# Designing a minibinder for biotin carboxyl carrier protein

The target is the biotin carboxyl carrier protein of acetyl-CoA carboxylase from Rhodobacterales, possibly a single domain of it.

Target sequence: MAAPAPAAGSATEDPASHPGAVTSPMVGTVYMQAEPGAPAFVSVGTQVSEGDTLLIIEAMKTMNHIPAPRGGTVKRILIEDGAAVEYGAPLMIIE

The site spans strands and loops, which face a helical minibinder of 72 residues.

Starting binder sequence: GEEAIREVLAGFPEEDRREFWRAYGEAKRRLSPEALQDLYFVMWTLSRKNRVSQAQWRVLKRAEEALRRAAQ

Predicted starting complex, target first:
Amino acid sequence: MAAPAPAAGSATEDPASHPGAVTSPMVGTVYMQAEPGAPAFVSVGTQVSEGDTLLIIEAMKTMNHIPAPRGGTVKRILIEDGAAVEYGAPLMIIE
Amino acid sequence: GEEAIREVLAGFPEEDRREFWRAYGEAKRRLSPEALQDLYFVMWTLSRKNRVSQAQWRVLKRAEEALRRAAQ
Repeated sequence: MAAPAPAAGSATEDPASHPGAVTSPMVGTVYMQAEPGAPAFVSVGTQVSEGDTLLIIEAMKTMNHIPAPRGGTVKRILIEDGAAVEYGAPLMIIE
Repeated sequence: GEEAIREVLAGFPEEDRREFWRAYGEAKRRLSPEALQDLYFVMWTLSRKNRVSQAQWRVLKRAEEALRRAAQ
């Protein structure tokens, strides 16, 4: 059986509305590493500066590096490596 | 060179080796942004599929970068 949806009835649980949310600027496929065989750009607990690459979104064979919009610590990663995302999809929380 | 590439590809299924050489050959022949982009995408997808190491990836990347320089 499919896992239940996130706790019903909480409008405050929309990750895309979180003040620290980083959302996808495009439709595509997420890759979490700079190159095959490498560790991920970030994991929960990673400290980033504004402009650091967080992940790649591939669209139409173009590898688009997605920069941190601010410095902080990665608190949550909301997508999986290889996942498809749409415009505005929440990717992670940086605080 | 191409001998180092061949060593990386030795562990790939035949269809994957053929796909790489198709894309590489087109990139080498055309030296166009489109062909180079296709080569990079093929390298990326095949490298993930075949679980290449970082060292192996760098071999392929070095070859792709040489073609990018030749295209400038």

Target Y31, P36 and M63 offer nonpolar surface, alongside charged E35, E58, K61 and D81. The binder meets them with helices 3 and 4. Each trial mutates the baseline, meaning the best design so far. Every structure and binding outcome here is computed, not measured.

## Trial 1

What happens with W to F at position 44 and S to G at position 47, both in helix 3?

Prediction: The modelled interaction gets stronger, and both mutations are kept. F44 retains tryptophan's contacts with target Y31, P36 and M63, but loses A34, E35 and I56. G47 only grazes target P36, which serine rests against. Less bulk may let the helix settle better, though neither mutation is tested alone.

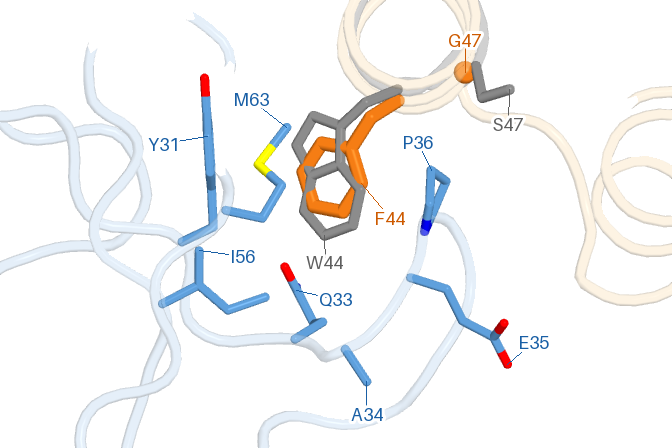
W to F at position 44 and S to G at position 47, with old side chains gray, new ones orange, and target residues, including Y31, P36 and M63, blue. Dashes in these pictures mark polar contacts in a single prediction; the discussion ignores those that don't recur across predictions.

## Trial 2

How does the binder respond to R to V at position 48 in helix 3 and V to I at position 52 in the following loop?

Prediction: The pair is expected to enhance affinity and joins the baseline. V48 gives up arginine's salt bridge to target D81 but still touches Y31 and P36. The longer I52 reaches target P36 more fully, and F44 picks up A34 and E35. Better nonpolar packing may outweigh the lost charge pair.

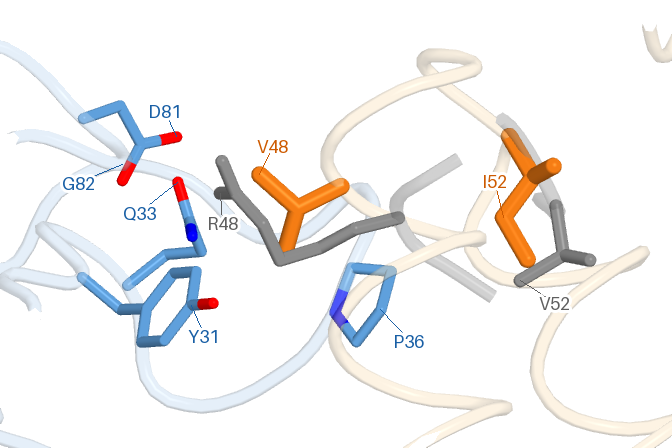
R to V at position 48 and V to I at position 52, near target Y31, P36 and D81.

## Trial 3

What about V to Y at position 48 with Q to L at position 54, in helix 4?

Prediction: Predicted affinity is much lower. Y48 contacts target Y31 and D81 but leaves P36. L54 lies against target E35 without glutamine's hydrogen bond, and loses G37 and A38. Either loss of loop contact could matter.

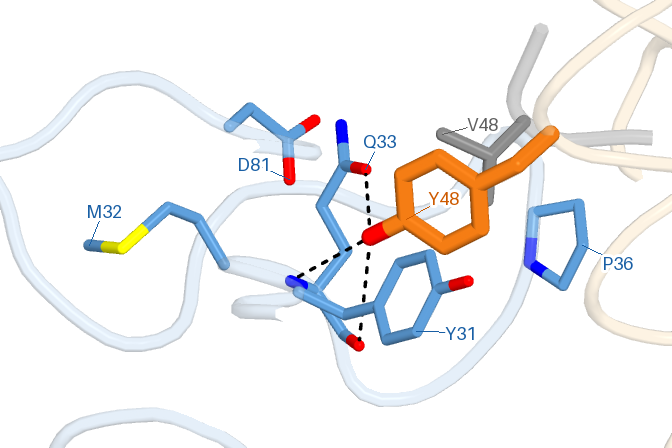
V to Y at position 48, beside target Y31, P36 and D81.

## Trial 4

What follows from T to A at position 45 in helix 3 and K to R at position 61 in helix 4?

Prediction: This variant comes out ahead in the prediction and becomes the baseline. Position 45 only brushes target Y31 before and after, and binder position 61 makes no lasting target contact. Binder F41 gains contact with target M63, perhaps through a small shift, but the mutated residues' own contacts do not explain the gain.

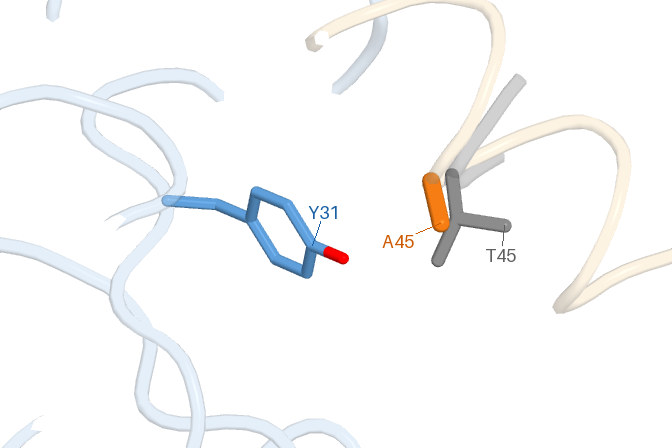
T to A at position 45, next to target Y31.

## Trial 5

What is the effect of S to Y at position 53, in the loop, and Q to V at position 54?

Prediction: The modelled interaction gets far weaker, and the binder cannot be placed reliably. In the baseline, S53 skims target P36 and G37, while Q54 hydrogen-bonds to E35. Valine's side chain cannot make that bond, and tyrosine might crowd the loop.

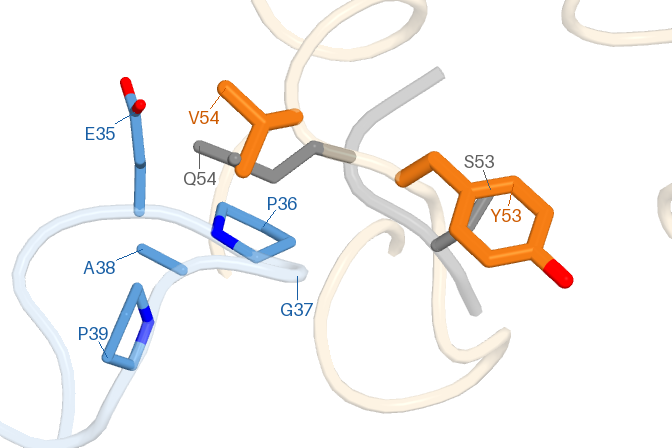
Q to V at position 54 and S to Y at position 53, with target E35 through P39.

## Trial 6

How do F to M at position 41, in helix 3, and S to Q at position 53 fare?

Prediction: They are expected to reduce affinity. M41 keeps target E58, K61 and M63 as neighbors, and position 53 stays peripheral. Binder Q37 trades packing against target K61 for a hydrogen bond to its backbone. Such similar contacts explain little, though a rigid ring may fit better than a flexible chain.

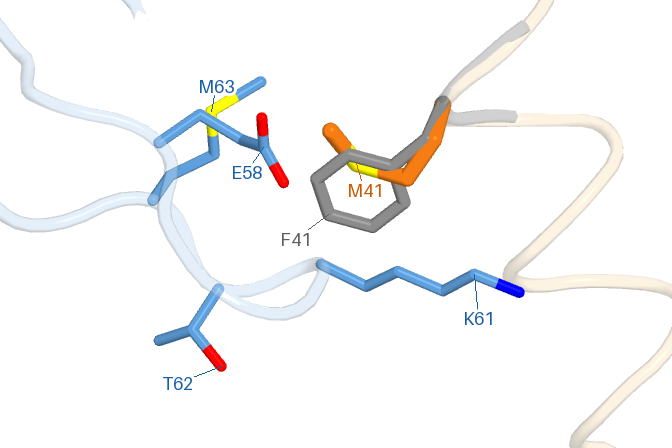
F to M at position 41, among target E58, K61 and M63.

## Trial 7

What do V to K at position 48 and R to G at position 51 do?

Prediction: The design comes out far behind in the prediction. K48 keeps target Y31 and P36, forms a salt bridge with D81 and hydrogen-bonds to Q33, but F41 loses target M63. Position 51 has no stable target contact either way. The new polar bonds may not repay the cost of stripping water from lysine, or glycine may loosen the binder's loop.

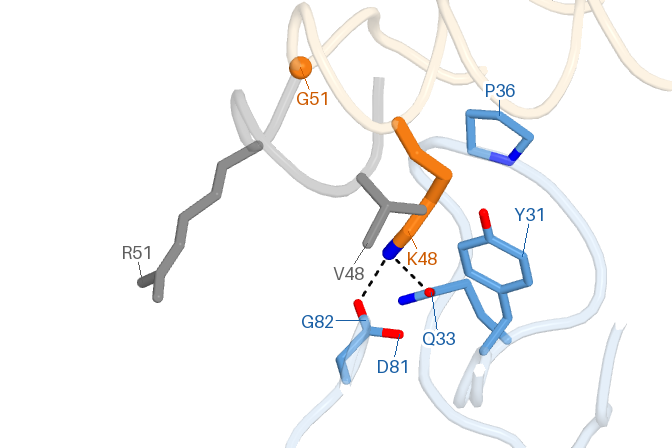
V to K at position 48 and R to G at position 51, with target Y31, Q33 and D81.

## Trial 8

What comes of M to A at position 43, in helix 3, and Q to S at position 54?

Prediction: Predicted affinity is about the same, so the baseline stays. Neither residue at position 43 engages the target steadily. S54 hydrogen-bonds to the backbone of target G37 in place of glutamine's bond to E35, and I52 adds a backbone-to-backbone bond with G37. These may compensate for the lost glutamine contacts.

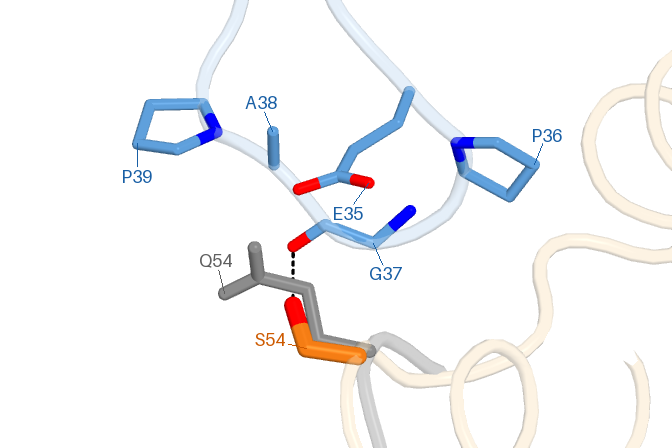
Q to S at position 54, alongside target E35 and G37.

## Trial 9

What if F to W at position 44 accompanies V to W at position 48?

Prediction: Computed affinity falls sharply. W44 swaps target A34 for Q33. W48 hydrogen-bonds to target D81 and reaches G82 but loses P36, while F41 loses M63. Two large rings one helical turn apart may push the helix out of its close fit.

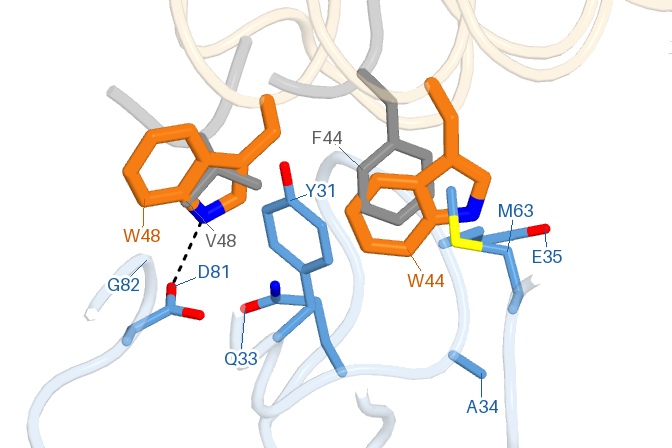
F to W at position 44 and V to W at position 48, facing target Y31, M63 and D81.

## Trial 10

Where do G to L at position 47 and Q to K at position 54 lead?

Prediction: They are expected to reduce affinity greatly, and no dependable binding arrangement emerges. Leucine adds bulk where glycine just meets target P36, so crowding is plausible. Lysine could in principle pair with target E35, but may not reproduce glutamine's geometry.

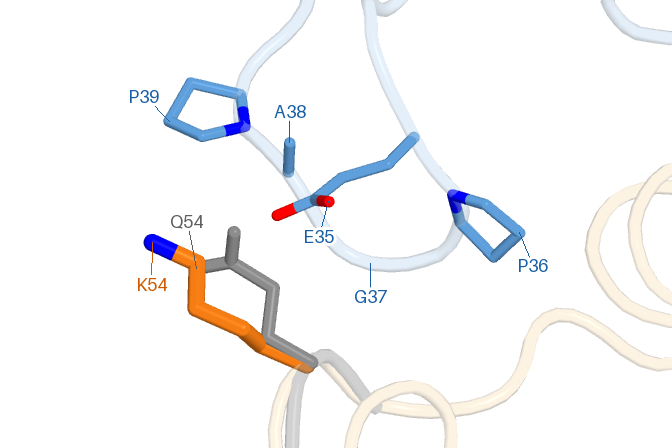
Q to K at position 54, overlaid on the baseline's pose near target E35 through P39.

## Trial 11

How does F to S at position 41 work with A to L at position 45?

Prediction: The modelled interaction gets weaker. S41 hydrogen-bonds to target E58 but gives up the ring's packing against E58, K61 and M63. L45 now rests on target Y31, and binder Y40 on M63, apparently without making up the difference.

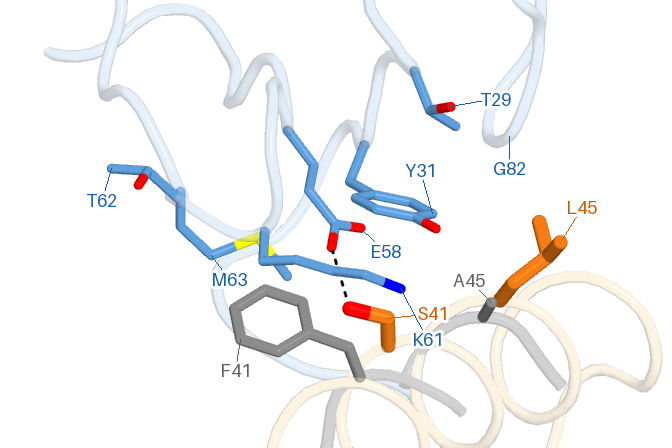
F to S at position 41 and A to L at position 45, near target Y31, E58 and M63.

## Trial 12

What results from F to H at position 41 and G to R at position 47?

Prediction: Predicted affinity is far lower, with the binder's placement uncertain. Histidine is more polar than the phenylalanine that covers target E58, K61 and M63, and arginine may lack room beside target P36. Either could contribute.

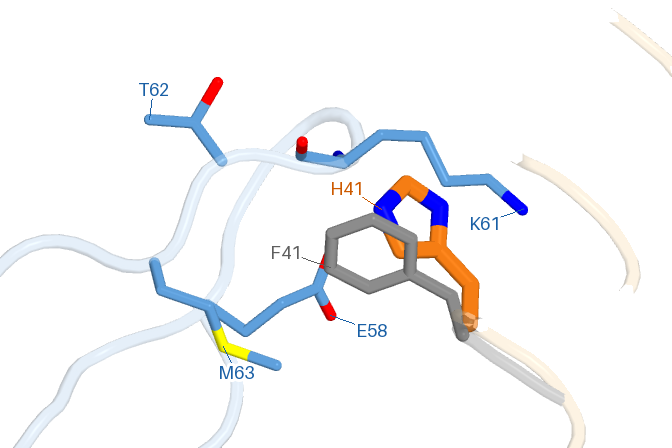
F to H at position 41, superimposed on the baseline's pose by target E58, K61 and M63.

## Trial 13

How do D to Y at position 38, in helix 3, and Q to I at position 54 compare with the baseline?

Prediction: They come out behind in the prediction. Y38 hardly reaches target K61, with which aspartate forms a salt bridge. I54 touches target E35 and G37 but makes no hydrogen bond. Losing two polar links is a likely cause.

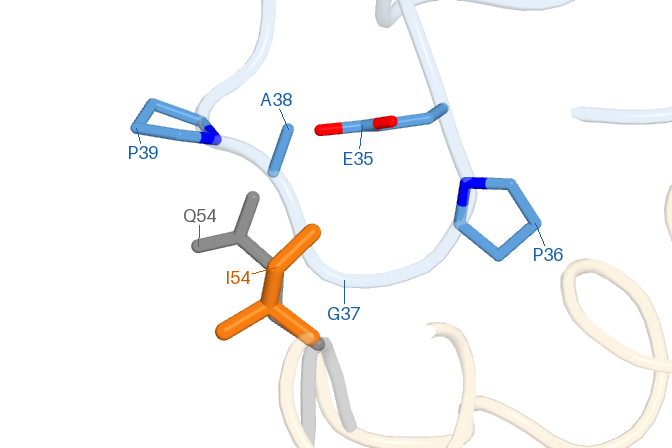
Q to I at position 54, beside target E35 and G37.

## Trial 14

What happens with F to E at position 41 and F to E at position 44?

Prediction: The modelled interaction gets much weaker, leaving no trustworthy pose. Both rings lie against target M63 in the baseline, with F44 also covering Y31 and P36. Glutamates are costly to bury and may be repelled by target E35 and E58.

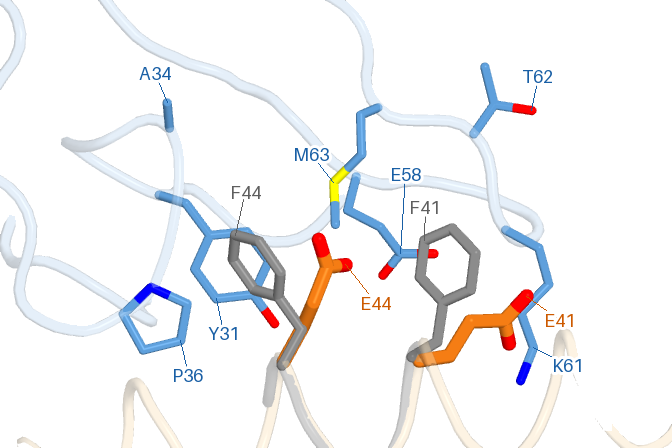
F to E at positions 41 and 44, laid onto the baseline's pose with target Y31, E58 and M63.

## Trial 15

What about F to D at position 44 with W to L at position 57, in helix 4?

Prediction: A large drop in affinity is expected, and the complex cannot be modelled with confidence. Aspartate puts charge where F44 meets nonpolar surface. Leucine removes a ring that lies against target E35 and P36 and hydrogen-bonds to E35. Both changes plausibly hurt.

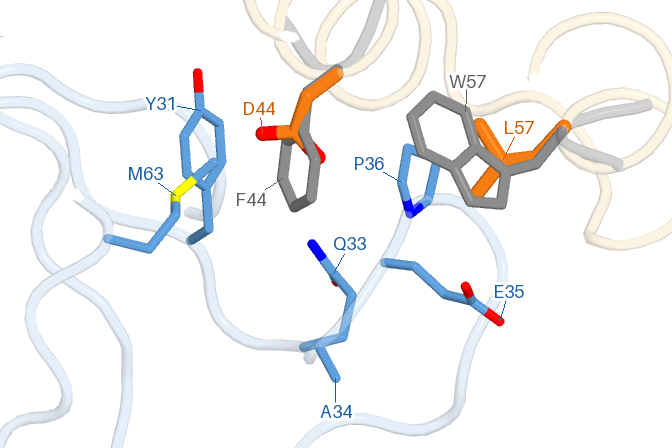
F to D at position 44 and W to L at position 57, placed on the baseline's pose near target Y31, E35 and P36.

## Trial 16

How does F to H at position 41 fare with A to M at position 45?

Prediction: The variant comes out far behind in the prediction. H41 keeps target K61 and M63 and hydrogen-bonds to the K61 backbone, but loses E58. M45, like alanine, only grazes target Y31. The added bond seems unable to offset a more polar ring, methionine's bulk, or both.

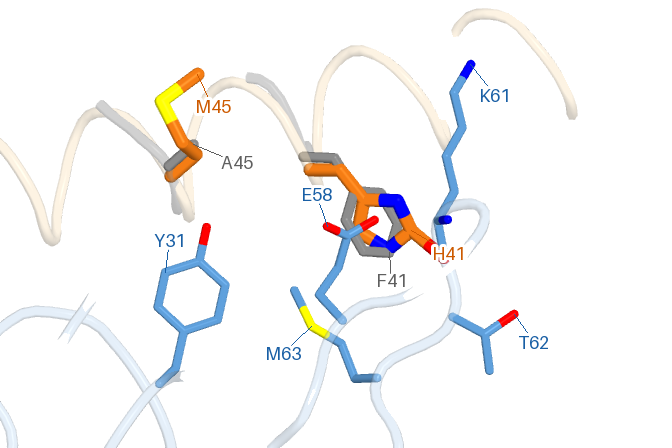
F to H at position 41 and A to M at position 45, with target Y31, K61 and M63.

## What does this target want from a binder?

The best design is the baseline from trial 4, carrying the mutations of trials 1, 2 and 4. Its predicted affinity is far higher than the starting design's, and its interface is modelled confidently.

Final binder sequence: GEEAIREVLAGFPEEDRREFWRAYGEAKRRLSPEALQDLYFVMFALGVKNRISQAQWRVLRRAEEALRRAAQ

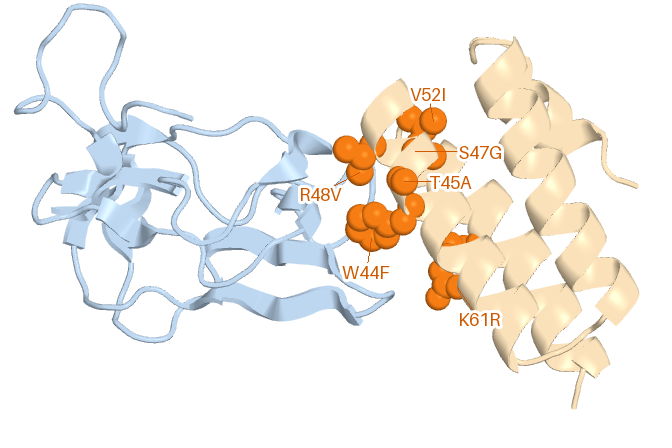
The final complex, with the target pale blue, the binder pale orange, and side chains that differ from the start as orange spheres.

Because mutations come in pairs, preferences at single positions are inferences. The predictions favor phenylalanines at binder positions 41 and 44, flanking target M63, and branched nonpolar V48 and I52 against target P36. Around them, binder Q37 and the acidic D38 engage target K61, while Q54 and W57 donate hydrogen bonds to target E35. Position 54 appears to suit a neutral polar side chain, since serine is also tolerated.

The predictions also favor keeping binder positions 45 and 47 small. They disfavor acidic residues at 41 and 44, other replacements for the ring at 41, long or bulky side chains at 48, and nonpolar or positive ones at 54. Extra hydrogen bonds do not appear to repay disturbed packing on this surface.